The starting design is a 64-residue minibinder that rests its first and third helices against interleukin-4 from Notothenioidei.

Target sequence: MKNFNTQYLMVLMMIEMVYSAPHSKNLMKQIREETVNLLESKNMILHMFVPMTTITDCPRNVFCLAEKALKMPNNTEFLNFTDKLARQLSQYNQNHSFPCTLNTNEKIKLVKLLKDLKDCADKMCNLQ

Starting binder sequence: MIKEPLSEKEKEYLDIYLESLENKGLPFTEKSEKLFKEFLKWYRKNKDKDPNEIQMKAMKIFNQ

The two are predicted to dock like this:
């Protein structure tokens, strides 16, 4: 009886792993789509700054960096504007954790972060 | 008609405002000039504030 329960739990864990792979692909598509939506809005909030550097070569921790950067501004209008993207990144990072530390001494415009993030999300979508 | 000399940073804020008007399909009018001059007067006394605070002040003034 106890061996049966253990095997059942292992099967459930394996099913969850297989299910998580398609979920991650869909979530990256959602991240890409919301990033494009924000860029296409042409909102003046896009000219606000976040504590981040220009992203090149899409480091493995880029989505961790983006989540932290989007949550740093202490401004209700900014946080409302980016809320959906930040929640999608948080959900993605729960299952794809690559630790990161923001360099708070460097700042880029939100529009630059979103362009770089879109490029990285595009690469991730194309690799799957 | 912004005729007074603008610093490079002040020109950047004017460009942001002009872009905002263009995105809304709105012309640069006498009201637009008045609002930008209101921002400029405030900005020249507040240059050392956090850039995000400055941007929020600009947005507040420009959207009046």
């Amino acid at each position: 009886m106890k061996n049966f329960n253990t095997q059942y739990l292992m099967v459930l864990m394996m099913i969850e792993m297989v299910y998580s792979a398609p979920h991650s692909k869909n979530l990256m598509k959602q991240i890409r789509e919301e990033t494009v939506n924000l860029l296409e809005s042409k909102n003046m909030i896009l000219h606000m700054f976040v504590p981040m550097t220009t992203i090149t070569d899409c480091p493995r921790n880029v989505f961790c960096l983006a989540e932290k950067a989007l949550k740093m501004p202490n401004n209700t209008e900014f946080l409302n504007f980016t809320d959906k993207l930040a929640r999608q990144l948080s959900q993605y990072n729960q299952n794809h954790s690559f630790p990161c530390t923001l360099n708070t001494n460097e700042k880029i415009k939100l529009v630059k972060l979103l362009k770089d993030l879109k490029d990285c999300a595009d690469k991730m979508c194309n690799l799957q | 008609m912004i005729k007074e000399p603008l610093s490079e940073k002040e020109k950047e804020y004017l460009d942001i405002y002009l872009e905002s008007l263009e995105n809304k399909g709105l012309p640069f009018t006498e009201k637009s000039e008045k609002l930008f001059k209101e921002f400029l007067k405030w900005y020249r006394k507040n240059k050392d504030k956090d850039p995000n605070e400055i941007q929020m002040k600009a947005m507040k003034i420009f959207n009046q």

All structures here, and all effects on binding, are computed rather than measured.

On binder helix 1, I16 lies against target M44 and H47, E19 hydrogen-bonds to H47, S20 touches M44, and N23 meets K42. From helix 3, the binder's P51, N52, Q55, M56, M59 and F62 cover the target stretch from M44 to F49, with M56 also reaching N75 and E77. Binder D50, in a loop, forms a salt bridge with target K107. This design is the first baseline, and each mutant is built from the current baseline and compared with it.

The first mutant is M59Q, at a helix 3 methionine that packs against target M44 and I45. The modelled interface deteriorates. Glutamine touches only M44, and its polar amide is probably a poor partner for this greasy patch.

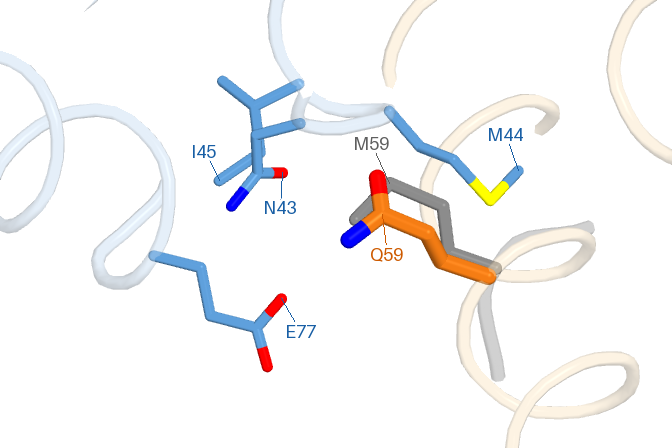
M59Q near target M44 and I45, with the old side chain in gray, the new one in orange and target residues in blue. Dashes in these pictures mark polar contacts in a single prediction; the text follows the consensus of the predictions, so the two can differ.

N52S and F62I come together on helix 3. N52 lies on target M48 and F49 and hydrogen-bonds to the F49 backbone, while F62 covers target M44. The modelled interface deteriorates sharply, and the binder has no reliable placement. Serine may be too short for the backbone bond, or isoleucine too small to replace the ring.

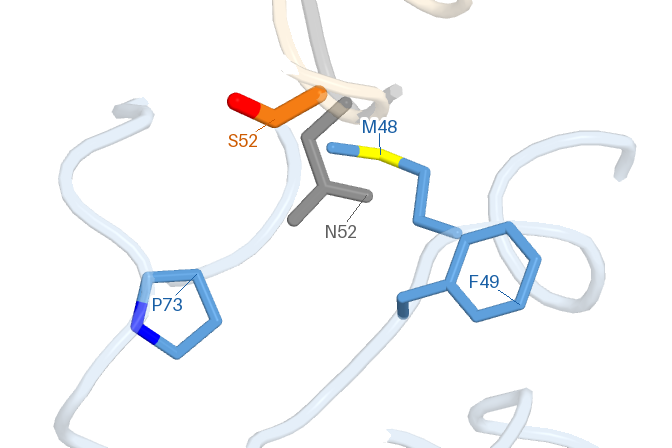
N52S beside target M48, F49 and P73, with the mutant overlaid on the baseline pose.

The next mutant pairs I16L, where isoleucine contacts target M44 and H47, with M56D, where methionine spans target M48, N75 and E77. A large deterioration of the modelled interface follows. L16 keeps both partners, but D56 only hydrogen-bonds to N75, and binder E19 loses its bond to H47. Removing the cover from M48 and putting an acid near E77 is a plausible cause, although I16L may contribute.

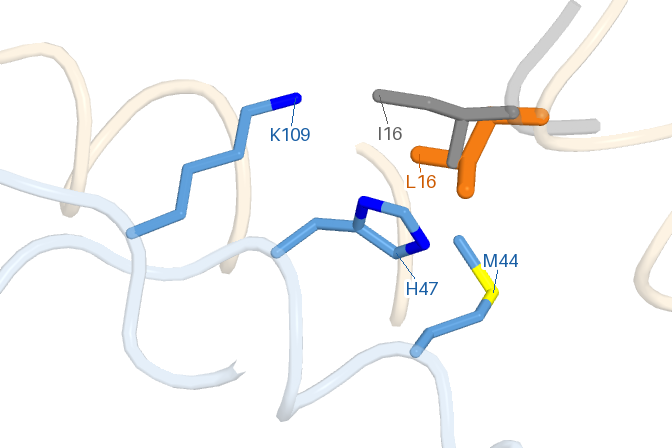
I16L with target M44, H47 and K109.

N52I and Q55I replace two amides on helix 3. N52 bonds to the backbone of target F49, and Q55 bonds to that of target M44 while touching H47 and M48. The modelled interface deteriorates severely, leaving no trustworthy pose. Isoleucine side chains cannot form either bond, and their branching may fit badly. Both mutants that alter N52 lose the pose, which suggests a role for it without isolating one.

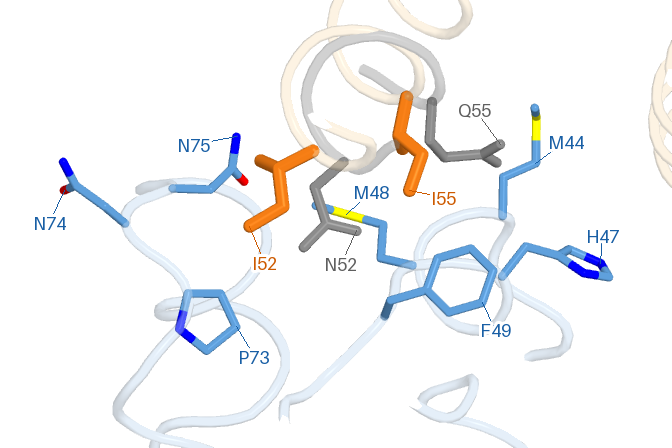
Q55I and N52I overlaid on the baseline pose, among target residues including M44, H47, M48 and F49.

M56I changes the methionine over target M48, N75 and E77, and Q64R changes the binder's terminal residue, which has no lasting target contact. The modelled interface improves, and both mutations enter the baseline. I56 packs on M48 and N75, while R64 also stays clear of the target. A stiffer hydrophobic side chain at 56 may be the advantage, but this mutant cannot separate the two changes.

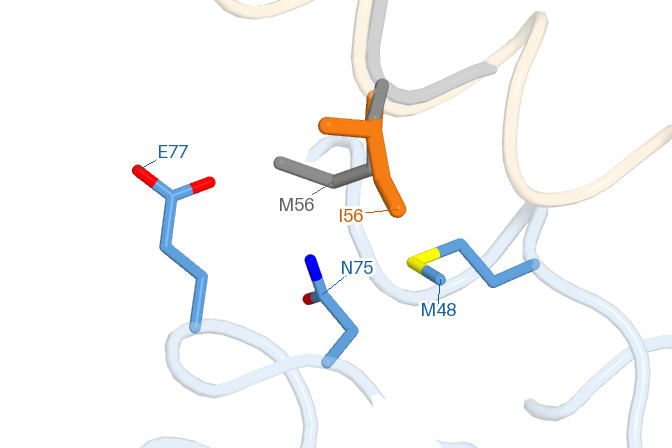
M56I next to target M48, N75 and E77.

M59N puts a short amide in place of the methionine on target M44 and I45. Here the modelled interface deteriorates. N59 reaches only M44, and binder Q55 loses its bond to the M44 backbone. As with glutamine, polarity seems unwelcome at this site.

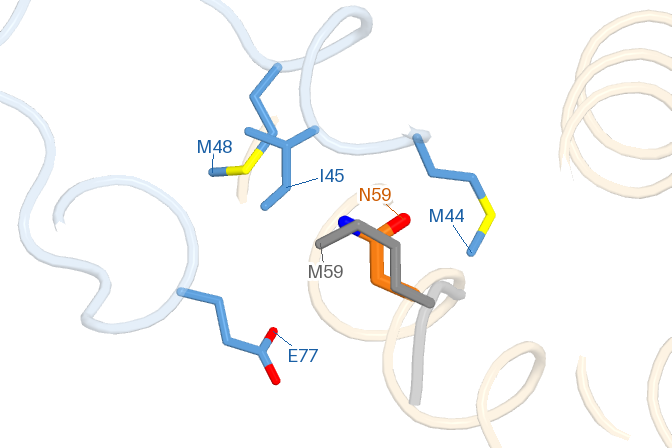
M59N with target M44, I45, M48 and E77.

M59L swaps the same methionine, over target M44 and I45, for another hydrophobic residue. The modelled interface is essentially unchanged, and M59 stays. L59 contacts M44 and E77, and binder I56 also reaches E77, while the salt bridges from binder E12 to target K109 and from D50 to K107 disappear. Since leucine gives up I45 at no clear net cost, nonpolar character probably matters more than that particular contact.

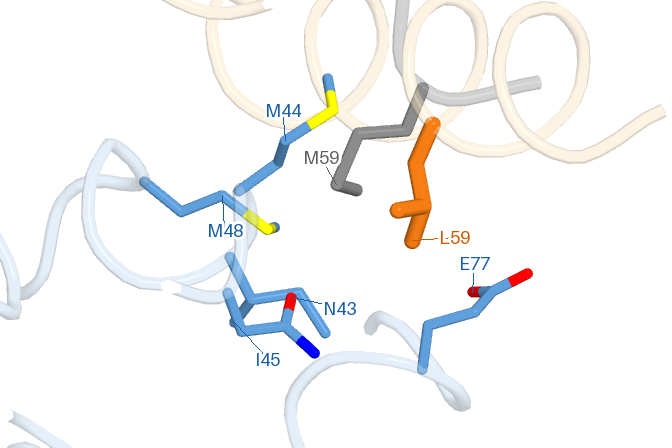
M59L among target N43, M44, I45, M48 and E77.

S20G removes the small helix 1 side chain that touches target M44. The result is a deterioration of the modelled interface. Glycine makes no consistent contact with the target, and its flexibility may also loosen the helix.

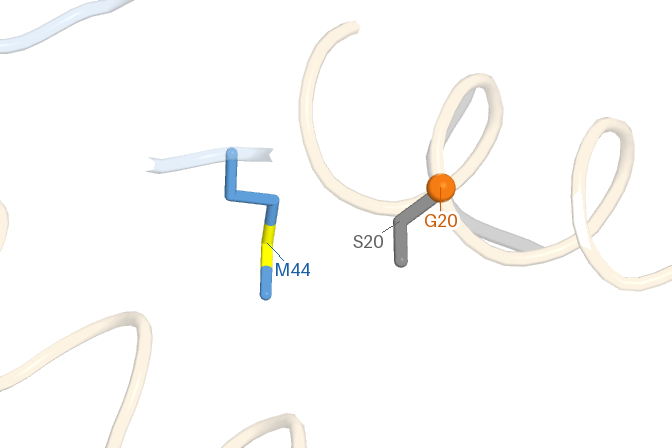
S20G opposite target M44.

E19Y exchanges the helix 1 glutamate that hydrogen-bonds to target H47 for an aromatic residue. The modelled interface deteriorates greatly. Y19 lies against target K42 instead, and the bond to H47 is gone. A carboxylate is a good acceptor for a histidine, and the new packing apparently cannot replace it.

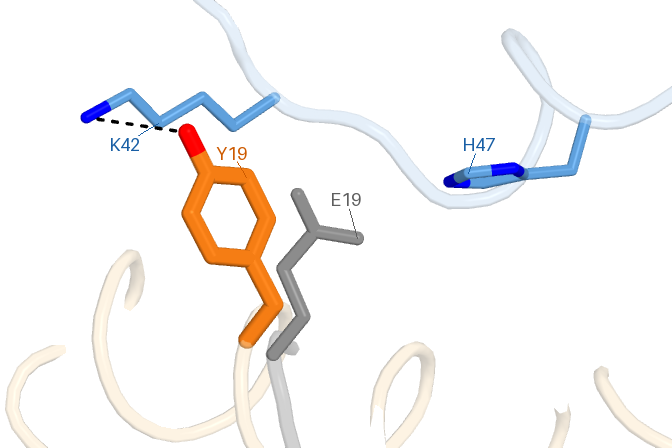
E19Y with target K42 and H47.

E19Y, at the glutamate bonded to target H47, is now combined with N63W, at a helix 3 asparagine that only grazes target M44. Again the modelled interface deteriorates greatly. W63 does pack on M44, but Y19 has no stable partner. The extra hydrophobic contact does not seem to make up for losing the glutamate.

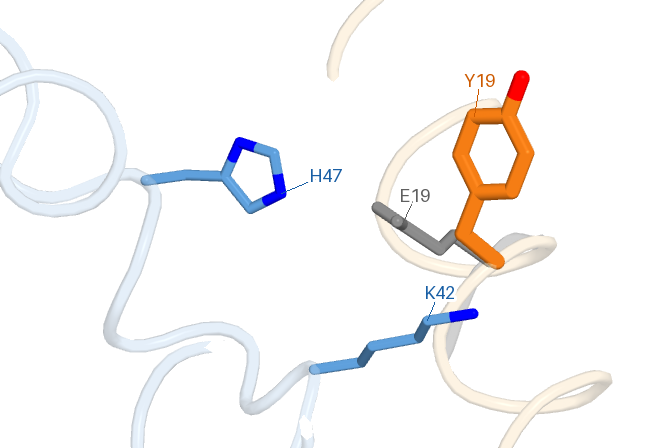
E19Y, from the mutant that also carries N63W, near target K42 and H47.

S20A and N23D alter the helix 1 residues that touch target M44 and K42, respectively. The modelled interface deteriorates by a wide margin. Both new side chains keep those partners, yet binder E19 no longer bonds to H47. An aspartate beside a lysine looks attractive, but it could shift the helix or be repelled by nearby target E40. Neither mutation can be singled out.

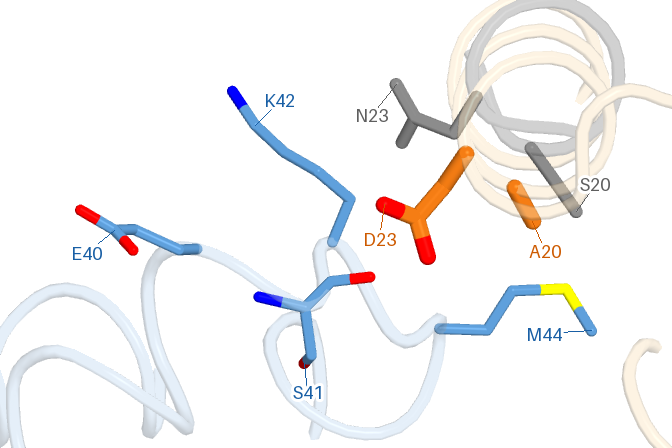
N23D and S20A facing target E40, S41, K42 and M44.

S20T adds a methyl group to the serine on target M44. It comes with Q55M, at the glutamine that bonds to the M44 backbone and touches target H47 and M48. The modelled interface improves, and the pair is carried forward. T20 still packs on M44, M55 packs only on M48, and the salt bridge from binder D50 to K107 lapses. Better nonpolar packing at either site may outweigh the lost polar contacts.

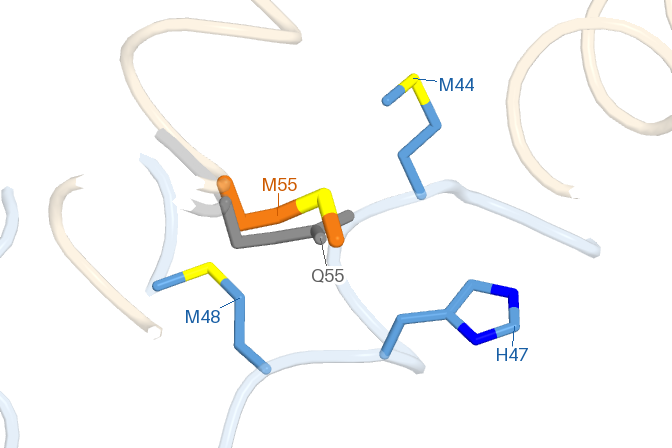
Q55M beside target M44, H47 and M48.

T20D places a charge where threonine meets target M44. The modelled interface improves, so D20 joins the baseline. Aspartate touches the same methionine and gains no new bond, so the contacts do not explain the gain. Longer-range attraction to target lysines is one possibility.

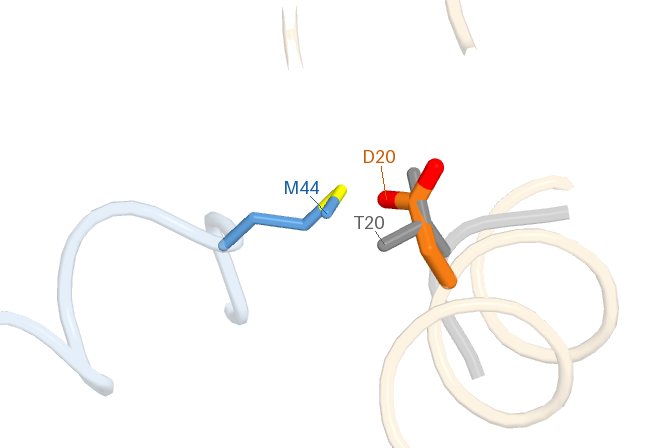
T20D against target M44.

L26E changes a binder loop residue with no regular target contact, and M55E changes the methionine on target M48. This pair makes the modelled interface deteriorate heavily. E26 stays off the target, while E55 touches H47 and M48. Binder D50 regains K107 and M59 reaches M48, but I56 loses E77. Burying a charge against M48 is likely costly, though losing L26 could also disturb the binder's own fold.

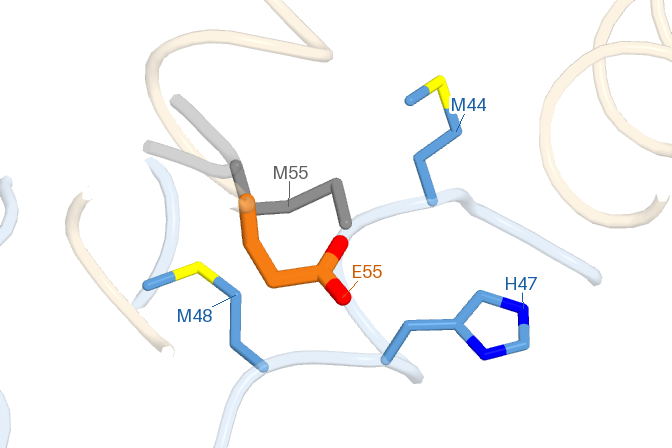
M55E with target M44, H47 and M48.

I56L rearranges the side chain that, in this baseline, packs on target M48, N75 and E77. The modelled interface deteriorates. Leucine keeps the same partners, so the difference presumably lies in shape, with isoleucine's branch close to the backbone fitting more snugly.

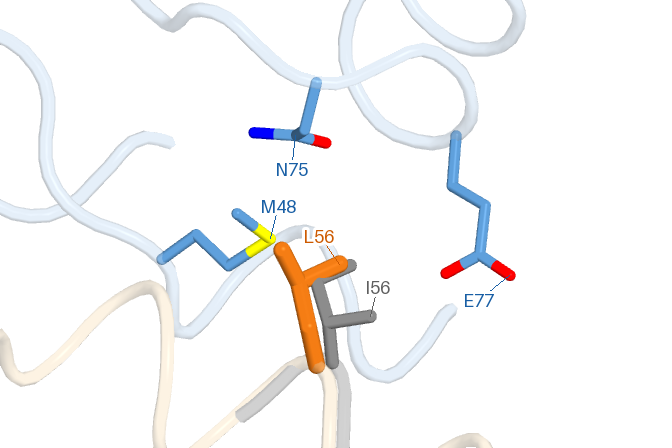
I56L near target M48, N75 and E77.

I16M replaces the helix 1 isoleucine on target M44 and H47, and D50G replaces a loop aspartate that now just brushes target K107. The modelled interface deteriorates steeply. M16 holds only H47, G50 makes no persistent contact, and binder E19 and I56 lose H47 and E77, respectively. Isoleucine may brace helix 1 so that E19 can bond, although a more flexible loop could share the blame.

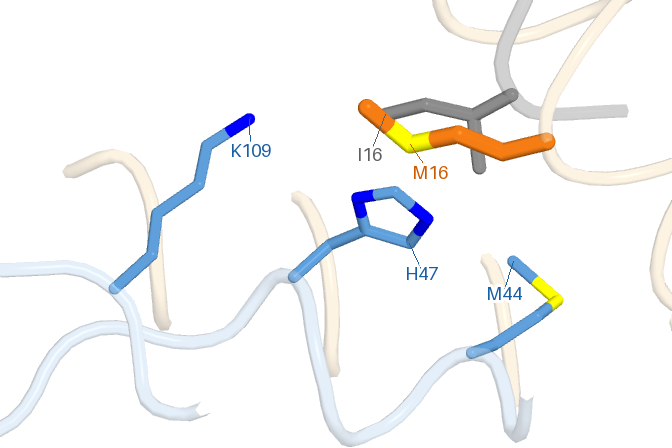
I16M with target M44, H47 and K109.

D20Y and I56R bring large side chains to the positions touching target M44 and the target's M48, N75 and E77 patch. The deterioration of the modelled interface is large. Y20 stays on M44, but R56 leaves its patch to bond with the backbone of target N74. Binder E12 and D50 recover their salt bridges and M55 reaches M44, evidently without compensating. Lost packing at 56 or crowding at 20 could be responsible.

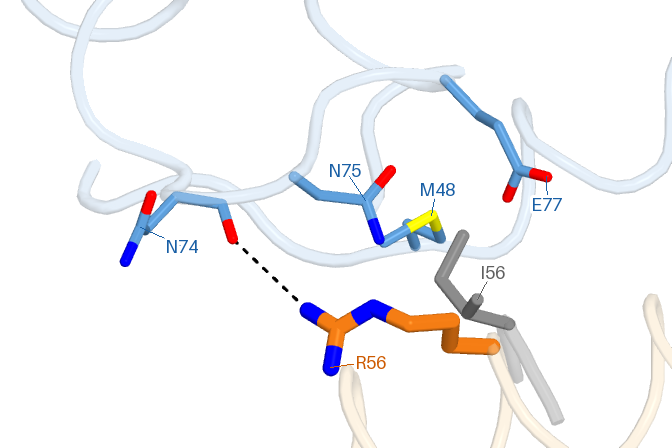
I56R among target M48, N74, N75 and E77.

I56L, over target M48, N75 and E77, is combined with M59Q, over target M44 and I45. The modelled interface deteriorates drastically. L56 keeps its partners, Q59 touches M44 and trades I45 for a hydrogen bond to target N43, and binder M55 reaches H47. Each mutation is unfavorable alone, and their costs appear to accumulate despite the new bond.

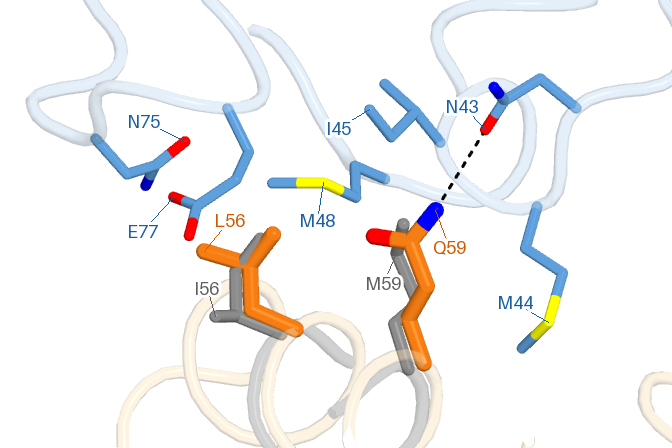
I56L and M59Q with target N43, M44, I45, M48, N75 and E77.

I56M restores the original residue at the site on target M48, N75 and E77. The modelled interface deteriorates. M56 keeps all these partners, and binder M55 gains M44. Because R64 is still present, this supports isoleucine as a source of the earlier improvement, probably through its shape and rigidity.

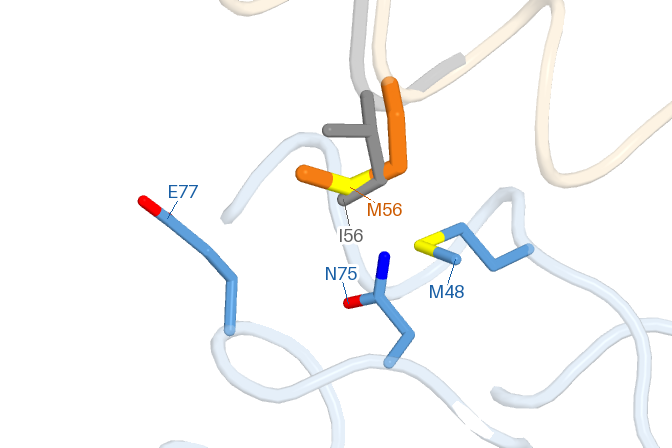
I56M beside target M48, N75 and E77.

The best design carries S20D, Q55M, M56I and Q64R. Its modelled interface is greatly improved over the start, and its pose is predicted with confidence.

Final binder sequence: MIKEPLSEKEKEYLDIYLEDLENKGLPFTEKSEKLFKEFLKWYRKNKDKDPNEIMIKAMKIFNR

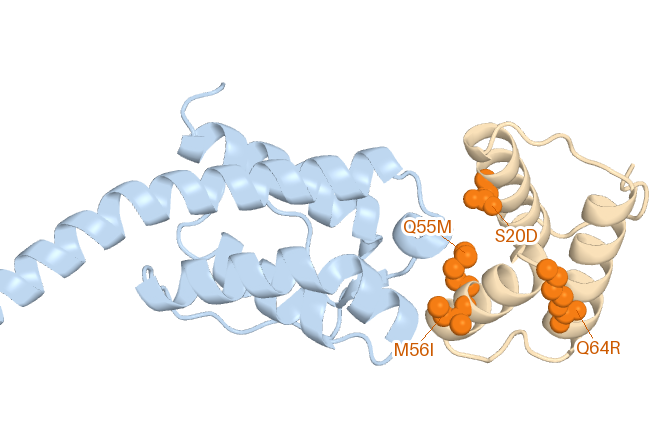
The final complex, with the target in pale blue, the binder in pale orange and side chains that differ from the start as orange spheres.

For this target, the predictions favor nonpolar cover over M44, I45 and M48, edged by hydrogen bonds to H47 and the F49 backbone. On binder helix 3, position 56 prefers isoleucine to leucine or methionine, and position 59 takes methionine or leucine but suffers with an amide. Methionine suits position 55, where the original backbone bond appears dispensable. P51, N52 and F62 remain against the target, although P51 is untested and the other two are changed only in paired mutants.

On helix 1, the predictions favor glutamate at 19, since every mutant seen to lose its bond to target H47 deteriorates greatly. Aspartate does best among the residues tried at 20, and I16 and N23 are safest retained. The things to avoid are glycine at 20, tyrosine at 19, polar residues at 59 and, on evidence from paired mutations, charges at 55 or 56. Peripheral salt bridges to target K107 and K109 come and go without tracking predicted binding, and are not worth pursuing at the expense of the central packing.